# Side-chain swaps in a minibinder for ribosomal protein bS6

The target is small ribosomal subunit protein bS6 from Actinomycetota.

Target sequence: MMIGYEILLMLDPELPDDRQEEIVARVREGIEGSGGSWGAHDVWGRRRLAYEIDHKAEGVYHLLTFDAEPEALAEVSRVLKITDGVMRHLAVKRTEATGPARPLETRVEHRQDSEDQATPVG

Starting binder sequence: SREEHEESVRTAFEFLADYSSLVIEAAEAGDDRALKEHLRFLITVIRMTVSALEEFLDYLESQ

Computed backbone of the complex, before any changes:
Amino acid sequence: MMIGYEILLMLDPELPDDRQEEIVARVREGIEGSGGSWGAHDVWGRRRLAYEIDHKAEGVYHLLTFDAEPEALAEVSRVLKITDGVMRHLAVKRTEATGPARPLETRVEHRQDSEDQATPVG
Amino acid sequence: SREEHEESVRTAFEFLADYSSLVIEAAEAGDDRALKEHLRFLITVIRMTVSALEEFLDYLESQ
């Protein structure tokens, strides 16, 4: 029942770093507390934009990846909607980056040519 | 619910607008480092948007 999910967070850039980490830690705790498995936390956040863009001058963006049951994702998403400092979030199932869910079955022929370039090498 | 799916799609499009603007800005400035980074982010946002759309379609088909 574990499904791969991604959450993209846009946080208020005026939040202290500690507060940003607390928000992410609560997501992680919610996922792990429900039996899920934490994946990664990529900080996309540019600390400030070199120049203003049409909508907002800045935001701090975090990409979170994890495996969880759908109910755990729904609860985490609900909490994020009411969390001060979370300006936006998008929670979706993680589809494979190459399209088909299991590209390994369609990429077997290249194992001989490229030394398993398409096989996950870590 | 339908409203939750509509909200997710709207949010995905808002992220798309943000990162599309960042890509265009970096390209016009000739800032290749920013351009590469923003392109990677935009590609991810596009994948997440497709996922949100598929979830919404699945919801509509389950009505």

All structures and binding effects here are computed predictions, not measurements.

## E25→R

Binder E25, in helix 1, has no stable contact with the target. With arginine there, predicted binding is stronger. R25 lies against target A50 and forms a salt bridge with target E52, so a long, positive side chain probably suits this loop. The variant becomes the parent sequence, the basis for further swaps and comparisons.

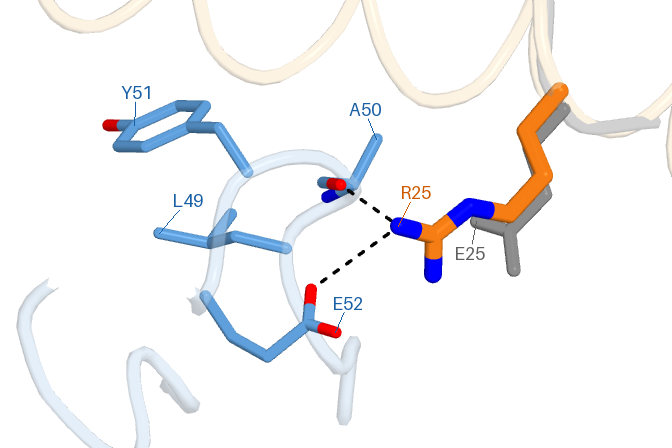
E25→R near target A50 and E52, with the old binder overlaid on the new pose: old side chain gray, new orange, target residues blue. Throughout, dashed lines are the polar contacts of just the one model drawn; some don't hold up in repeat predictions, and the text doesn't count them.

## E54→A

Binder E54, in helix 2, also lacks a lasting partner. Predicted binding is essentially unchanged with alanine. A54 finds no partner either, suggesting that the charge is dispensable. The parent stays.

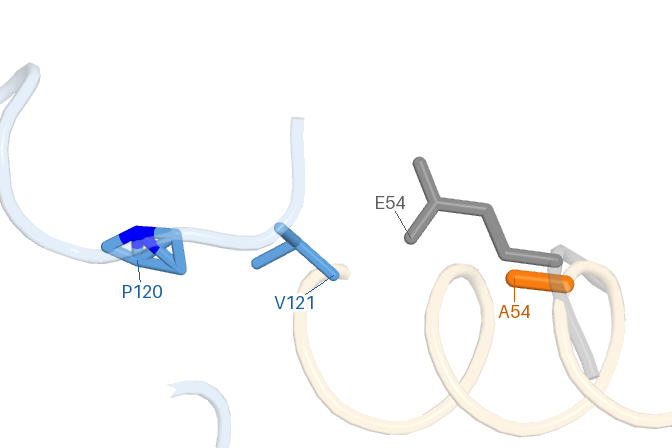
E54→A, with target P120 and V121.

## E54→S

The same unengaged glutamate becomes a small, polar serine. Predicted binding holds level, and S54 makes no consistent contact. The swap is set aside.

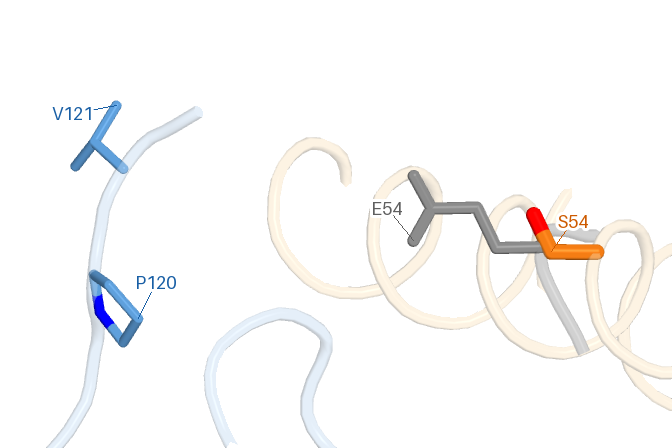
E54→S, with target P120 and V121.

## D18→N

Binder D18, in helix 1, touches target L49, hydrogen-bonds to Y51 and Y61, and pairs with R88. Asparagine makes predicted binding stronger.

The salt bridge goes, but N18 rests against target L49 and Y51 and hydrogen-bonds to the backbone of A50 and Y51. Binder Y19 also gains bonds to the target's R48 backbone and Y61. An amide can both donate and accept hydrogen bonds, which may suit this loop better than a carboxylate. N18 joins R25 in the parent.

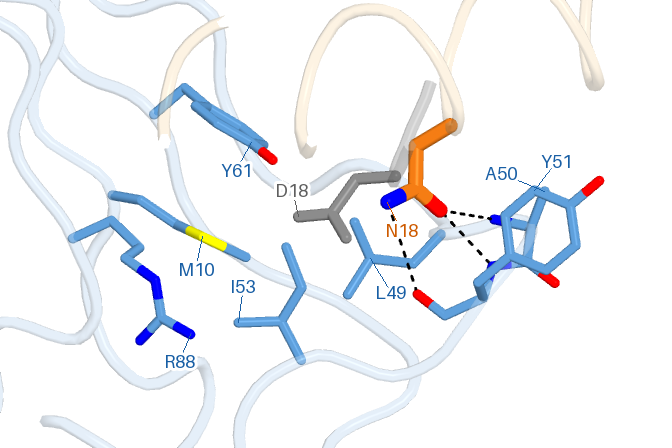
D18→N among target L49, A50, Y51, Y61 and R88.

## E54→F

Binder E54, now just grazing target T95, becomes phenylalanine. Predicted binding is about the same. Even this large ring finds no regular partner, so the position seems to lie outside the interface. The parent is retained.

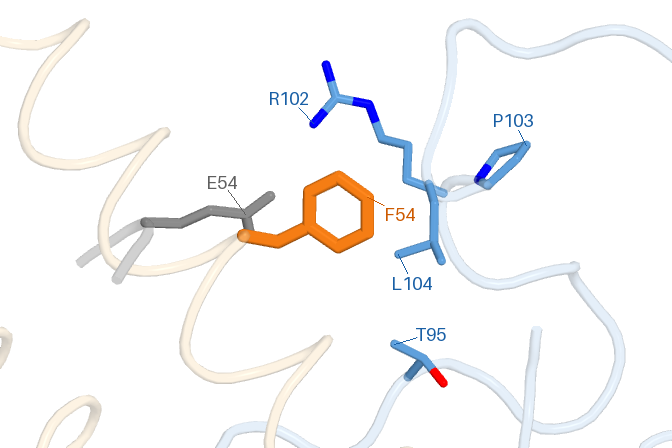
E54→F, with target T95, R102, P103 and L104.

## A17→L/E55→Q

Binder A17 brushes target Y51, while binder E55 touches target K93 and hydrogen-bonds to its backbone. The pair leaves predicted binding much as it was. L17 still only skims Y51, and Q55 preserves the K93 interactions, which apparently need no charge. Neither swap is kept.

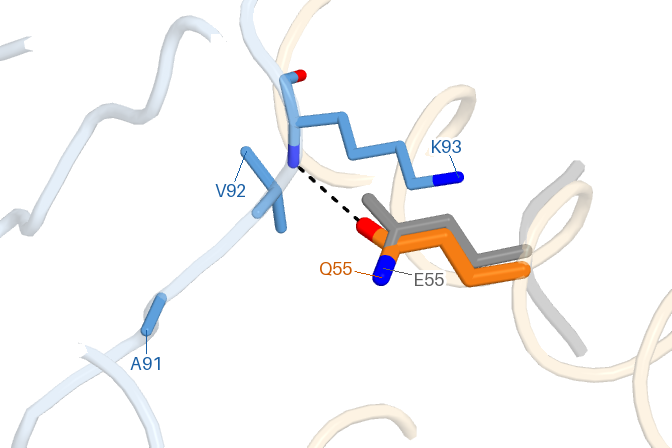
E55→Q beside target V92 and K93.

## E14→D

Binder E14, in helix 1, forms a salt bridge with target R88. With aspartate, predicted binding is much weaker. D14 loses the bridge and only grazes target Y51, and binder S21 loses its hold on that tyrosine. The charge is the same, but a side chain one carbon shorter probably cannot reach R88. E14 stays.

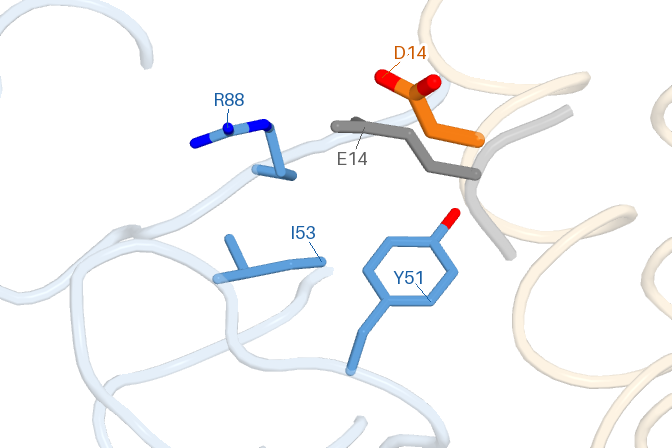
E14→D, with target Y51, I53 and R88.

## V45→E

Binder V45, in helix 2, lightly touches target L8. Predicted binding becomes far weaker with glutamate. E45 pairs with target R88, but binder E14 loses its own bridge to that arginine, binder A12 leaves target L90, and binder F15 leaves L8. The new charge seems to compete for R88 and disturb the nonpolar packing. The swap is dropped.

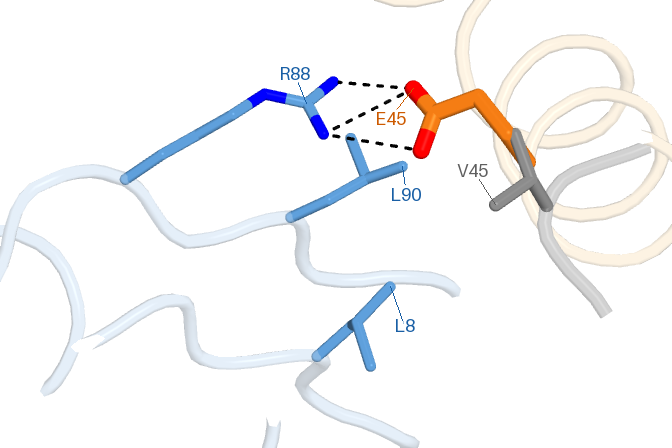
V45→E near target L8, R88 and L90.

## S21→G

Binder S21, in helix 1, sits against target Y51 and hydrogen-bonds to it. Predicted binding is weaker with glycine. G21 has no stable contact, and binder Y19 shifts from target R48 and L49 toward W44. Beyond removing a side chain, glycine may loosen the helix. The parent keeps serine.

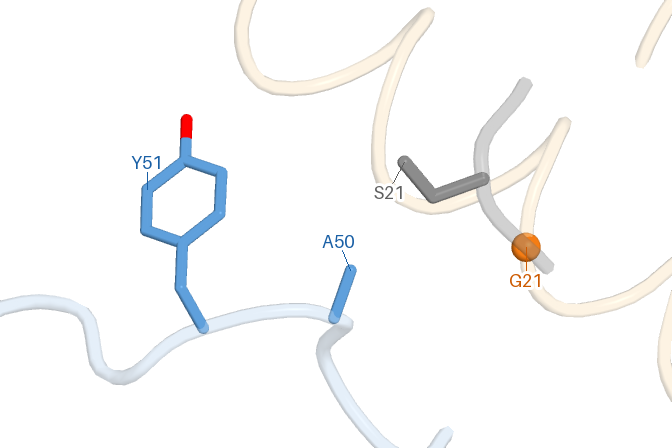
S21→G beside target A50 and Y51.

## A12→I

Binder A12, in helix 1, rests on target L90. Isoleucine gives weaker predicted binding. I12 touches the same leucine, so the contacts do not explain the loss, though a branched side chain may fit poorly here. Alanine remains.

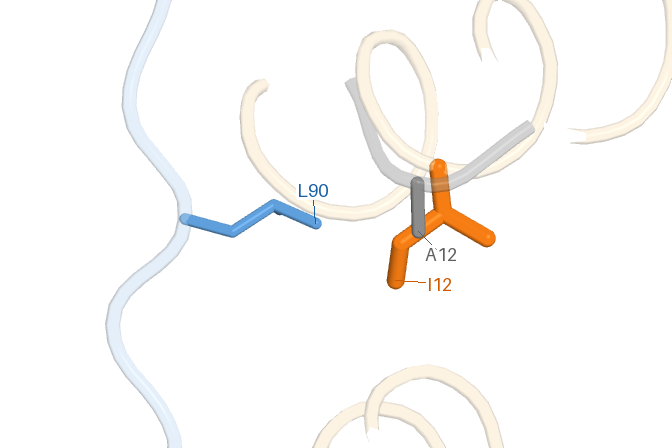
A12→I against target L90.

## F15→V

The ring of binder F15 nestles among target L8, M10, I53, Y61, R88 and L90. On shrinking it to valine, predicted binding is much weaker. V15 only brushes L8, M10 and Y61, probably leaving this largely nonpolar pocket underfilled. The variant is discarded.

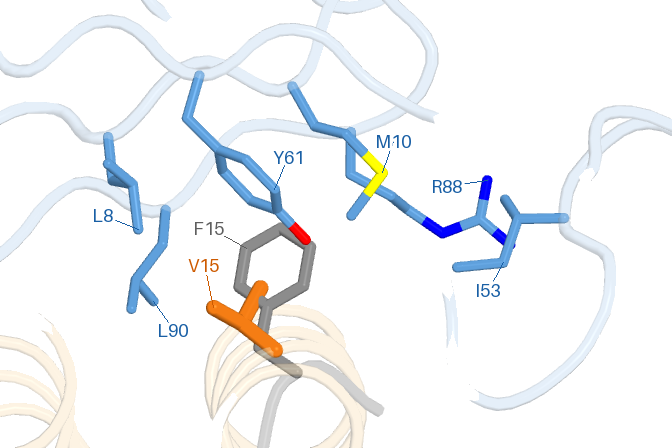
F15→V among target L8, M10, Y61, R88 and L90.

## L22→E

Binder L22, in helix 1, leans on target R48 and A50. Glutamate leaves predicted binding far weaker. E22 forms no salt bridge with R48, merely grazing it, and loses A50. Leucine's nonpolar bulk appears more useful here than an opposite charge, and it stays.

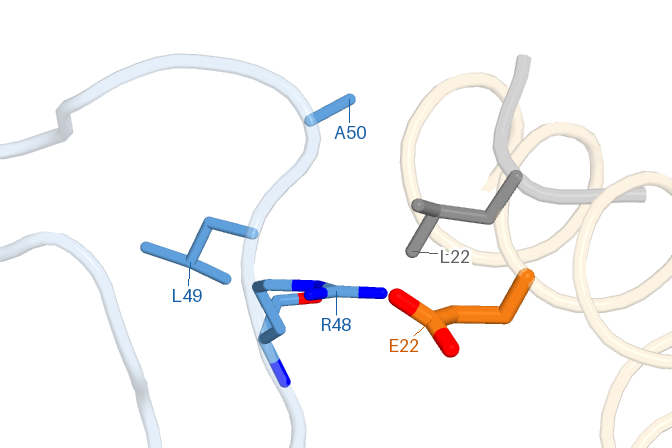
L22→E near target R48, L49 and A50.

## S51→V

Binder S51, in helix 2, contacts target V92. Predicted binding hardly moves with valine. V51 reaches target K93 as well, but the extra contact seems to add little. The parent is unchanged.

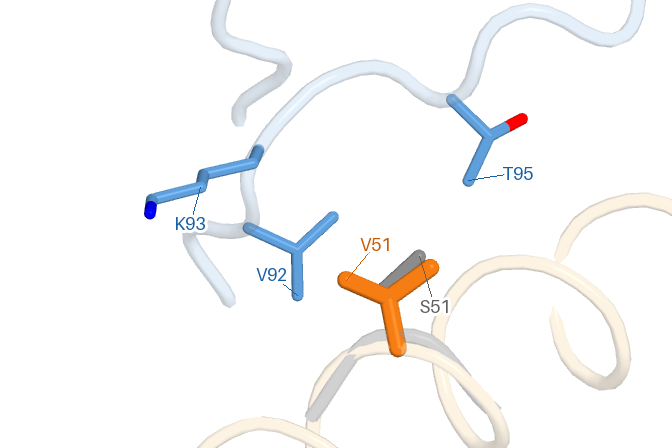
S51→V beside target V92 and K93.

## A17→V/M48→I

Binder A17 skims target Y51, and binder M48, in helix 2, spreads across target E6, I7, L8, L63, L90 and V92. Predicted binding is comparable to the parent's. V17 settles against Y51 while binder S21 loses it, and I48 retains only L8, L90 and V92. The changes may be minor or may offset each other. Neither is adopted.

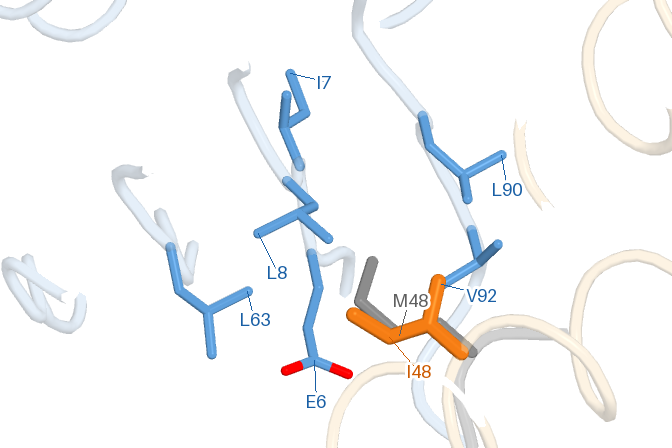
M48→I, with target E6, L8, L63, L90 and V92.

## N18→W/R40→Q

Binder N18 touches target L49 and Y51 and bonds to that loop's backbone, while binder R40 lies against target W44. Together, the swaps make predicted binding much weaker.

W18 spreads over target M10, L49, A50, Y51 and I53 and hydrogen-bonds to Y51, but the backbone bonds vanish. Q40 leaves W44 and only grazes target L104. Either swap could be responsible, and both are dropped.

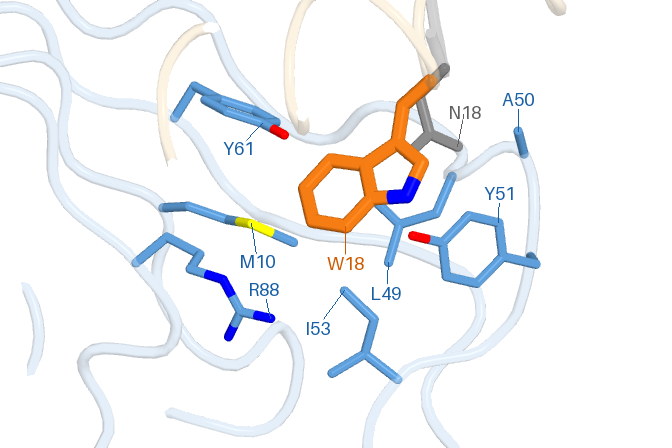
N18→W among target M10, L49, A50, Y51 and I53.

## Y19→W/M48→D

Binder Y19 touches target L49 and Y61 and hydrogen-bonds to Y61 and the R48 backbone. Binder M48 covers the strand surface around target L8 and V92. Predicted binding shows no clear change.

W19 lies against target W44, R47 and Y61. D48 retains only V92 and E6, whose negative charge it shares. The larger ring may compensate for this mismatch, but neither swap is tested alone. The parent stands.

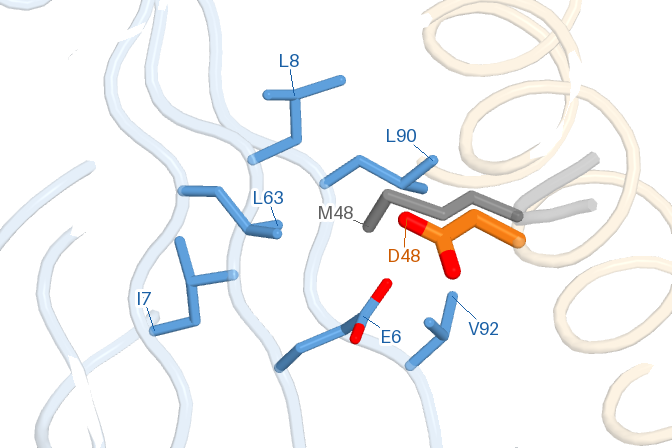
M48→D, with target E6, L8, L90 and V92.

## F15→Y/F41→E

Binder F15 fills the pocket around target L8, M10, Y61, R88 and L90. Binder F41, in helix 2, touches target L8, W44, R47 and Y61. With both swapped, predicted binding is stronger.

Y15 keeps most of the ring's contacts and adds a hydrogen bond to the target's L8 backbone. E41 stays against target W44 and forms a salt bridge with target R47. Binder N18 gains a bond to target Y61, while some of its own and Y19's loop contacts go. Either new side chain could explain the gain, and both enter the parent.

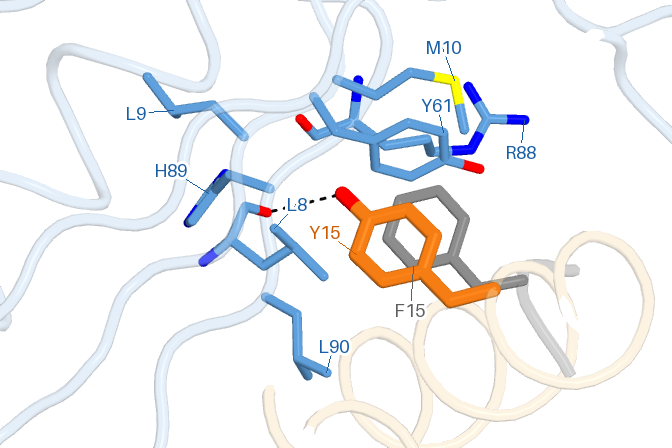
F15→Y among target L8, M10, Y61, R88 and L90.

## A12→V/R47→L

Binder A12 rests on target L90, and the binder's own R47, in helix 2, pairs with target E6. Predicted binding is weaker for this variant. V12 still meets L90, while L47 gives up the salt bridge and touches target T98. The lost bridge may matter, but so may branching at position 12, as with isoleucine. Neither swap is kept.

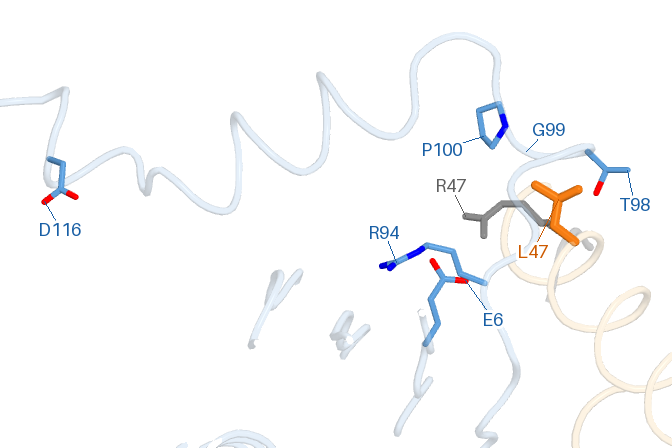
Binder R47→L, with target E6, R94 and T98.

## Y15→R

Binder Y15 occupies the pocket and bonds to the target's L8 backbone. Arginine makes predicted binding far weaker. R15 keeps that bond and touches target L8 and Y61, but loses M10, R88 and L90. A flexible, charged chain probably cannot replace a ring in this pocket, especially near the positive R88. Tyrosine stays.

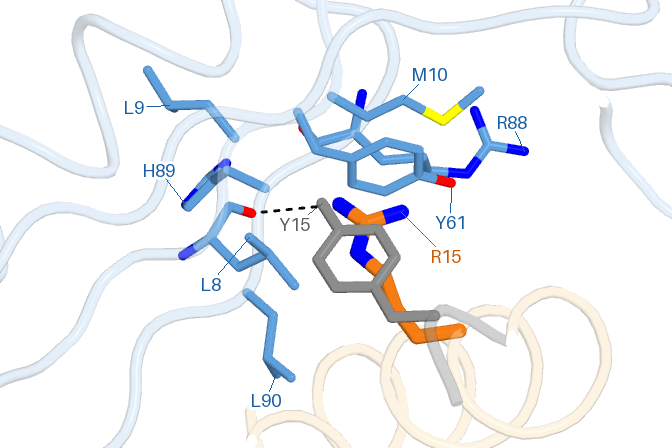
Y15→R among target L8, M10, Y61, R88 and L90.

## The resulting binder

The best design carries F15→Y/D18→N/E25→R/F41→E. Its predicted binding is much stronger than the starting binder's, and its interface is modelled with confidence.

Final sequence: SREEHEESVRTAFEYLANYSSLVIRAAEAGDDRALKEHLRELITVIRMTVSALEEFLDYLESQ

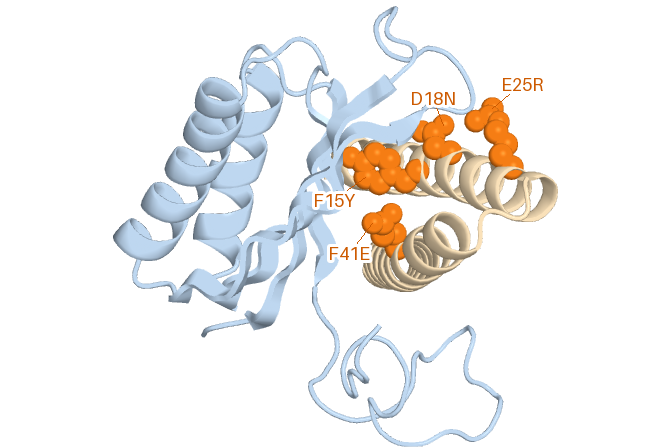
The whole final complex, with the target pale blue, the binder pale orange and the side chains changed from the start as orange spheres.

## What bS6 wants from a binder

The predictions favor an aromatic ring at binder position 15, filling the pocket of target L8, M10, Y61, R88 and L90. Around it, they favor a small alanine at 12 and a glutamate at 14, long enough to reach target R88.

Along the target's L49–Y51 loop, they prefer asparagine at binder position 18, serine over glycine at 21, and leucine over glutamate at 22. Arginine at 25 helps when introduced, although in the final model it lies by the like-charged target R48 rather than E52, so its role is uncertain.

On helix 2, the favored design pairs binder E41 with target R47 and binder R47 with target E6, though neither bridge is tested alone. Binder Y19, T44 and V45 cover target W44. Positions 51 and 54 tolerate the swaps tried, as do 17, 19, 48 and 55 within paired swaps.

The predictions argue against a small or charged residue at binder position 15, branched bulk at 12, a shorter acid at 14, and glutamate at 22 or 45. An added contact or salt bridge does not ensure stronger predicted binding, particularly when it displaces an existing one.